The target was cytidylate kinase from Eubacteriales.

Target sequence: MSNKVIVTIGREFGSGGHEVGKRLANELGIKFYDNEFISMAVQKTGFHEEYVKNNEEKAPDFAASALFSGIELYQPSPYDKIQAEEYKLIREIAAEDSCVIVGRGADYILRDQSRVSIFLFAPLEDRVKRKLALLSAQEAKNMTPAQMEKVVKQMDKQRRRYYEYYTDTKWGDRDSYDLLINTSRAGIDGAVKIIRTYIESSHGESMMPD

Starting minibinder sequence: ESLIELLAKNPDFAEEFYDRLFIAKMFIFMEAGIDIDPDDFEEKRTDEMQAKYNERYEIIKEEVMEKIAENQ

The predicted pose of the binder on its target:
């Protein structure tokens, strides 16, 4: 039995997925790959190399910013080609060593492996508060909670579209994941403890620190 | 060192950067009274919206790059 641990994290926008994934990886002493890293790695080496070079000194257009902001924007080619390169990269990452991977349908991509698939969610109002806290004072001056609610819902809508198109399974549905955690109830540290306990129960205790 | 390379080395700041860009884009659409569906961005954006986005991009970029420099 391999002692390699692969954890995939799907998440609602504002549920703390990046922070849970990062803390988990750090506590287990394994590598961490977030949504933005995978997207940037593919862009730098793949289909968007010309696009990146031409826009290094300028803002990207709206479509390119969606790829980097964690929206899995659904459009046929070239986005199908980008997803294919992300698929390949994710499988290479998981083959090399133990890791935590956030987003990009990694749970589906690695479904043929002994991976632990997690989905993180939280009440909408808590996710709105978390993302409002991200804004500068100037940005927050003009952004109401109701407006941020629309932003949060729209990001989740795009994540669902991407996931369901490329996986043909239901985003955030219990049948797609091993474990679903409400991060408002558990807290970030609590979510990490729950996931570690689940890993211990499914992979044995040799992968656990101390 | 390019912006992409800096962000790749600083994942917490990369998340902040791209999240703030998405929020700014959605706000620009809402301010103009346009349906906020990302699939409509290319079809419904105007030169004025693009200029507002470019301005927000540069401000957010500068703020994040300063945070990266301070955190080194």
């Amino acid at each position: 039995m391999s002692n390699k641990v692969i954890v995939t994290i799907g998440r609602e926008f504002g549920s703390g997925g990046h922070e849970v994934g990062k803390r988990l990886a750090n506590e287990l002493g394994i590598k961490f790959y977030d949504n933005e890293f995978i997207s940037m790695a593919v862009q730098k080496t793949g289909f968007h190399e010309e696009y990146v070079k031409n826009n290094e000194e300028k803002a990207p257009d709206f479509a390119a910013s969606a790829l980097f902001s964690g929206i899995e924007l659904y459009q046929p080619s070239p986005y199908d080609k980008i997803q294919a390169e992300e698929y390949k990269l994710i499988r290479e990452i998981a083959a090399e060593d133990s890791c935590v991977i956030v987003g990009r349908g990694a749970d589906y991509i690695l479904r043929d492996q002994s991976r632990v698939s997690i989905f993180l969610f939280a009440p909408l109002e808590d996710r709105v508060k978390r993302k409002l806290a991200l804004l500068s004072a100037q940005e927050a001056k003009n952004m109401t909670p109701a407006q941020m609610e629309k932003v949060v819902k729209q990001m989740d809508k795009q994540r669902r579209r991407y996931y369901e198109y490329y996986t043909d399974t239901k985003w955030g549905d219990r049948d797609s994941y091993d474990l679903l955690i409400n991060t408002s109830r558990a807290g970030i540290d609590g979510a990490v403890k729950i996931i570690r306990t689940y890993i211990e129960s499914s992979h044995g205790e040799s992968m656990m620190p101390d | 060192e390019s912006l992409i390379e800096l962000l790749a080395k600083n994942p917490d700041f990369a998340e902040e950067f791209y999240d703030r860009l998405f929020i700014a884009k959605m706000f620009i659409f809402m301010e103009a009274g346009i349906d906020i569906d990302p699939d409509d961005f290319e079809e419904k954006r105007t030169d004025e919206m693009q200029a507002k986005y470019n301005e927000r991009y540069e401000i957010i970029k500068e703020e994040v790059m300063e945070k990266i420099a301070e955190n080194q």

All structures and changes in binding described here were predicted by a model, not measured.

## Trial 1: E5T/I36L

In the starting binder, E5 in helix 1 formed a salt bridge with target K44, while loop residue I36 lay against target K150 and made a backbone hydrogen bond to target Q154. Computationally, the binder carrying E5T/I36L bound comparably to the starting design, which was retained. T5 hydrogen-bonded to target K44 and L36 contacted target K150 and Q154, so both substitutions probably traded one contact for a similar one.

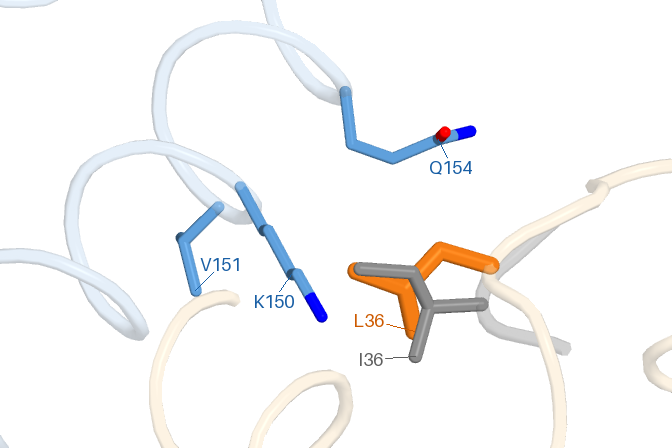
I36L beside target K150, V151 and Q154, with the old side chain in gray, the new one in orange and target residues in blue. Here and below, any dashes link polar atoms that lie close in one sampled model; the description keeps to bonds found in a majority of the models.

## Trial 2: E5D

E5D shortened the acidic side chain paired with target K44. It seemed to leave predicted affinity intact and was not carried forward. D5 preserved the salt bridge, suggesting that the flexible lysine could reach either acid.

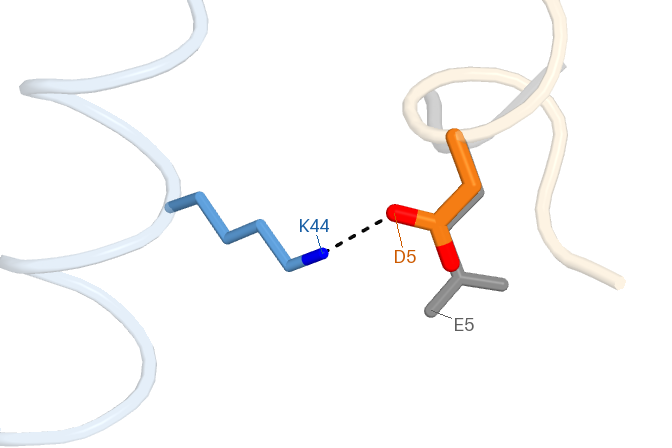
E5D beside target K44.

## Trial 3: I4Q/A14R

Binder I4 in helix 1 rested on target M40, and A14 in helix 2 only grazed target E36 and M40. Predicted binding improved after I4Q/A14R, and this variant became the best design so far. Q4 made little contact with target M40, whereas R14 formed a salt bridge with target D34 and lay along target E36 and F37. Arginine plausibly suited this acidic patch by supplying both positive charge and a long side chain for packing, although neither substitution was tested alone.

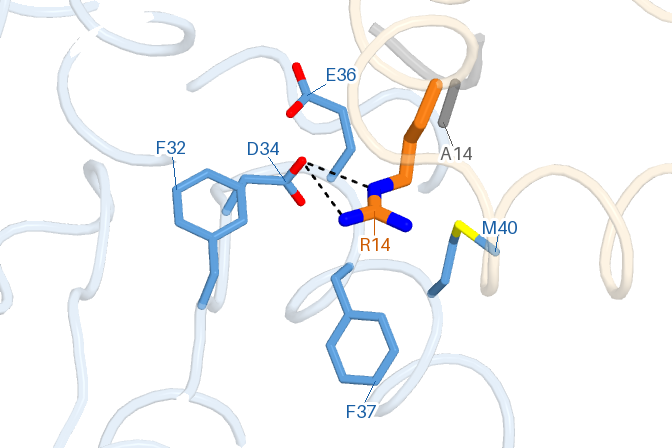
A14R among target F32, D34, E36, F37 and M40.

## Trial 4: M30A/R45N

Binder M30 in helix 2 contacted target Q147 and K150, and loop residue R45 paired with target D61 while leaning on target F62. For the M30A/R45N variant, the computed strength of binding shrank, and both substitutions were dropped. A30 had no stable contact with the target, and N45 kept target F62 but lacked the salt bridge. The lost packing, the lost charge pair or both may have been responsible.

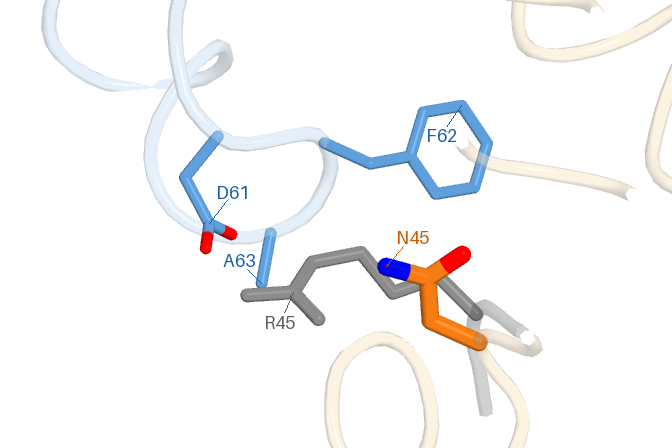
R45N near target D61, F62 and A63.

## Trial 5: F27E

F27E put an acid in place of a helix 2 ring that touched target N142 and M143. Computationally, this binder bound about as well as the best design so far, which stayed unchanged. E27 still contacted target M143, suggesting that the position did not need an aromatic ring.

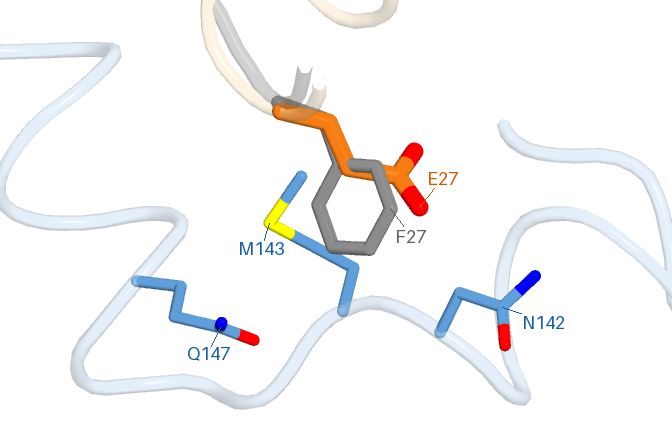
F27E near target N142, M143 and Q147.

## Trial 6: P11L

Binder P11, early in helix 2, sat against target K22 and F32. P11L appeared to preserve modelled affinity and was not adopted. L11 kept the contact with target F32 and made a backbone hydrogen bond to target H18. Binder D12 gained a hydrogen bond to that histidine as E15 lost one, so local gains and losses may have balanced.

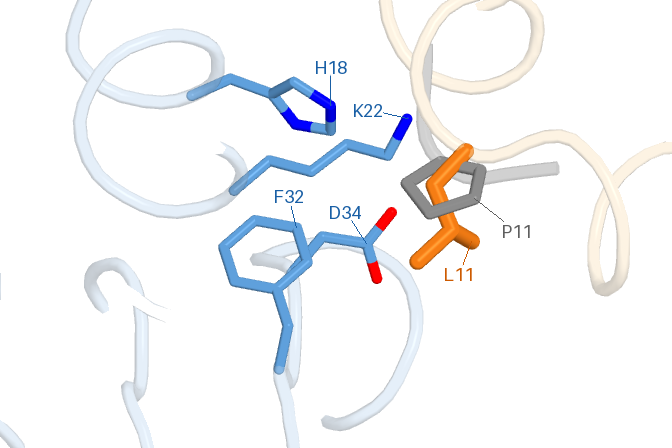
P11L among target H18, K22, F32 and D34.

## Trial 7: R20Y

Binder R20 in helix 2 lay across target L134 and formed a salt bridge with target E139. After R20Y, predicted binding deteriorated sharply, and arginine was retained. Y20 hydrogen-bonded to the backbone of target L134 and touched target L135, but the binder shifted, and its E63 came close to the like charge of target E139. Removing a positive partner for this target glutamate probably cost more than the new contacts returned.

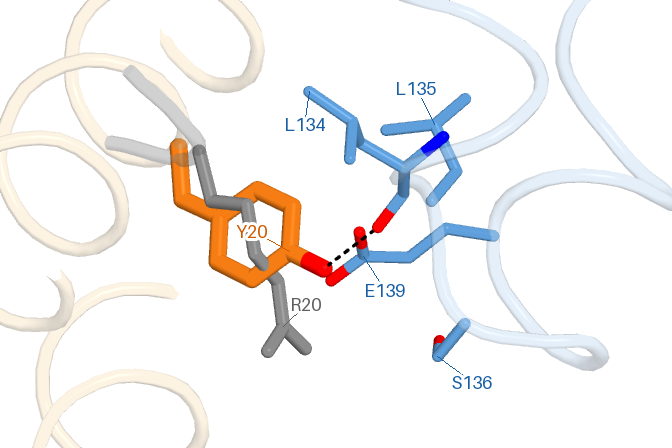
R20Y near target L134, L135, S136 and E139.

## Trial 8: R20K/D39H

R20K changed the same partner of target L134 and E139, while D39H replaced a loop acid paired with target R161. The predicted strength of binding persisted, and the best design so far stayed as it was. K20 kept both of arginine's interactions, and H39 exchanged the salt bridge for a hydrogen bond to the backbone of target A59. This binder also shifted and brought its E63 near target E139, so the contrast with tyrosine pointed to the value of positive charge at position 20.

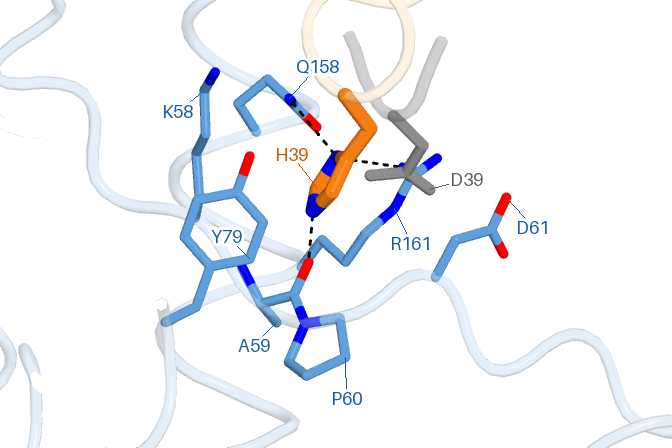
D39H with target residues including A59, D61 and R161.

## Trial 9: Y18F/R56M

Binder Y18 in helix 2 contacted target E36, F68 and S69 and hydrogen-bonded to the F68 backbone, while R56 in helix 3 paired with target E139. Computationally, the Y18F/R56M binder bound comparably to the best design so far, and it was not kept. F18 settled against target E36 and M40, and M56 made no lasting contact. Neither the hydroxyl nor this second salt bridge to target E139 appeared essential, the latter perhaps because binder R20 remained.

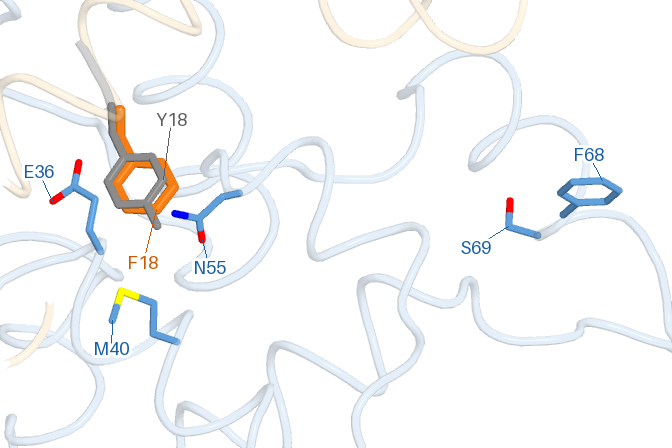
Y18F with target residues including E36, M40, F68 and S69.

## Trial 10: I23W/Q50K

Binder I23 in helix 2 fitted against target L135 and M148. Q50 in helix 3 touched target D61 and hydrogen-bonded to the backbone of target P60 and F62. I23W/Q50K seemed to diminish predicted affinity greatly and was discarded. W23 additionally reached target E139, M143 and V151, but the binder moved and K50 had no stable contact. The bulky indole may have displaced the helix, or the lost hydrogen bonds may have mattered; the trial could not separate these effects.

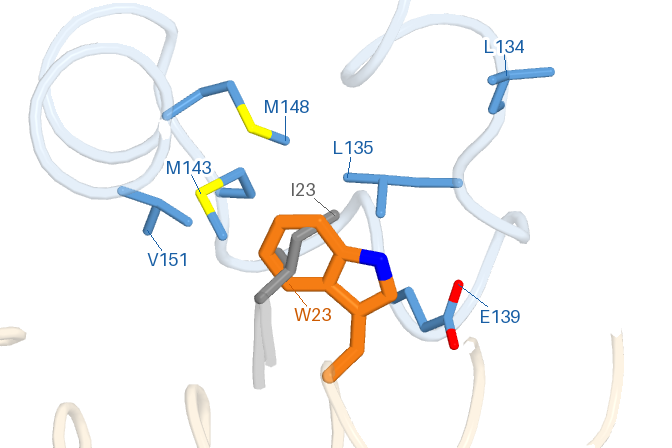
I23W among target L134, L135, E139, M143, M148 and V151.

## Trial 11: Q4Y

Binder Q4, introduced in trial 3, only brushed target M40. Modelled binding improved after Q4Y, and this variant, still carrying R14, became the best design so far. Y4 packed against target M40 and K44, and binder Y18 also gained contact with that methionine. The broad ring probably covered the methionine and the nonpolar stem of the lysine better than glutamine had.

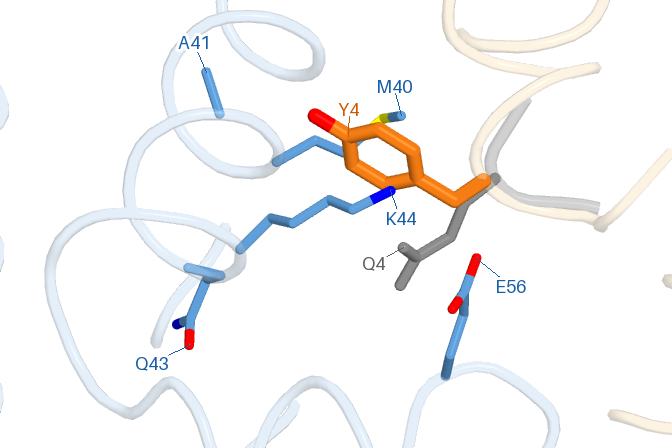
Q4Y with target residues including M40, Q43 and K44.

## Trial 12: L7P/E16S

Binder L7 in helix 1 rested on target M40, and E16 in helix 2 on target L134. For the L7P/E16S variant, the predicted strength of binding shrank markedly, and neither substitution was kept. S16 still touched target L134, but P7 lost contact with the target and the binder shifted. Proline, which lacks the amide hydrogen needed within a helix, was the likelier cause, though its effect was not isolated.

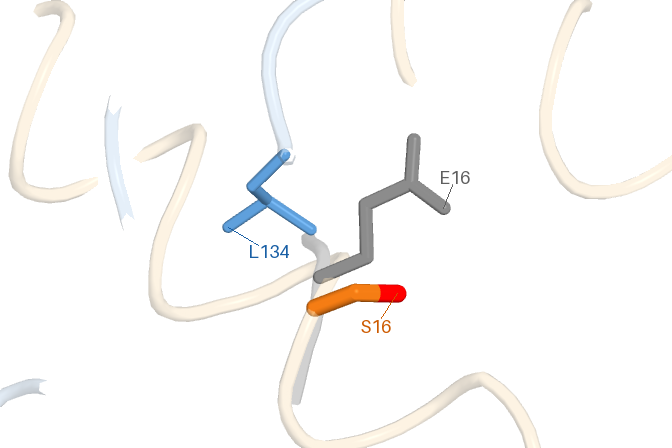
E16S beside target L134.

## Trial 13: E42Y

Binder loop residue E42 lay close to target E72, a potentially repulsive pairing. Computationally, the binder carrying E42Y bound less well than the best design so far and was set aside. Y42 scarcely reached target N54 and K58, and in the shifted complex binder D37 and D39 lost their interactions with target K157. Disturbing the loop may have outweighed any relief of repulsion.

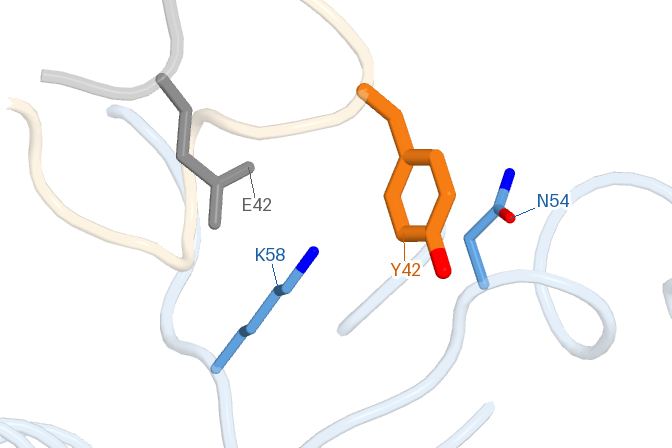
E42Y near target N54 and K58, with the old binder superimposed on the new pose.

## Trial 14: A8K

Binder A8 in helix 1 touched target F37. A8K seemed to leave computed affinity intact and was not taken forward. K8 met the same ring with no contact changes elsewhere, suggesting that there was room for a longer side chain but no partner for its charge.

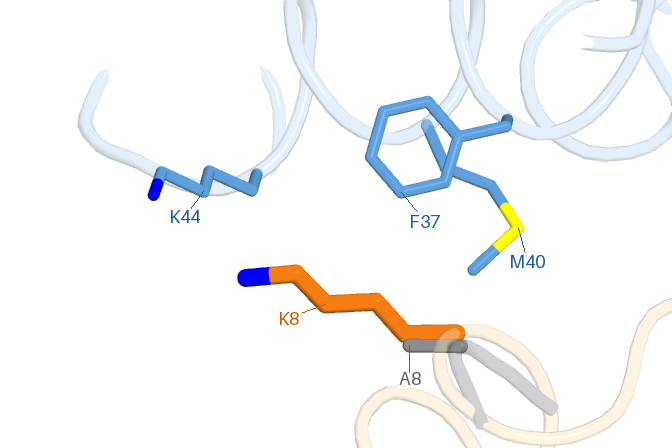
A8K near target F37, M40 and K44.

## Trial 15: L7Y

L7Y placed an aromatic ring where the binder's leucine had met target M40. Predicted binding deteriorated severely, and leucine was retained. Y7 made only marginal contact with the methionine, and the binder's loop lost its interactions with target K157. Together with the proline variant, this suggested that the site depended on the fit of leucine, although the local contacts did not fully explain so large a loss.

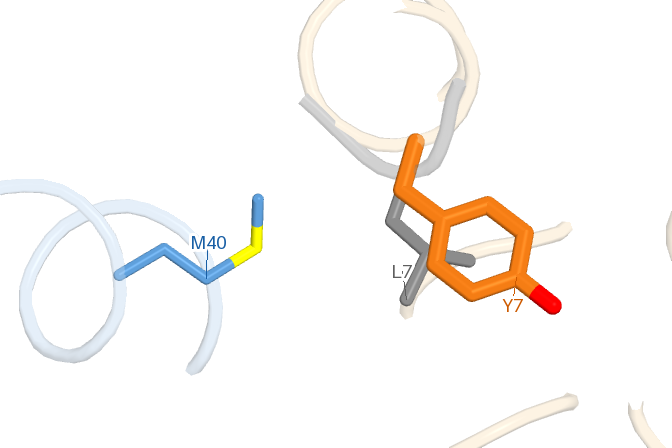
L7Y beside target M40.

## Final design and what the predictions favored

The best design overall came from trial 11. It differed from the start by I4Y/A14R and was predicted to bind better, with a confidently modelled interface.

Final sequence: ESLYELLAKNPDFREEFYDRLFIAKMFIFMEAGIDIDPDDFEEKRTDEMQAKYNERYEIIKEEVMEKIAENQ

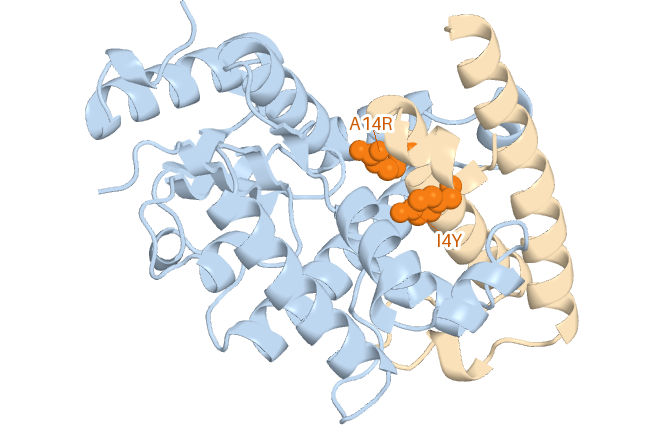
The final complex, with the target in pale blue, the binder in pale orange and the side chains that differ from the start as orange spheres.

Helix 2 supplied much of the modelled interface. There, the predictions favored arginine at binder position 14, facing target D34 and E36 (a gain seen together with I4Q), and a positive side chain at position 20, facing target E139. In helix 1, they favored tyrosine over glutamine at position 4 and leucine at position 7, both against target M40. Binder D19, paired with target K131, and F22 and M26, against target V151 and Q154, also lined the interface but were never varied. Binder positions 5, 8, 11, 18, 27, 36, 39 and 56 tolerated the substitutions tried without clear gain.

The predictions disfavored tyrosine at binder positions 7, 20 and 42. Less certainly, because the evidence came from paired substitutions, they argued against proline at position 7 and for keeping a compact hydrophobic residue at 23, methionine at 30, arginine at 45 and the hydrogen-bonding glutamine at 50.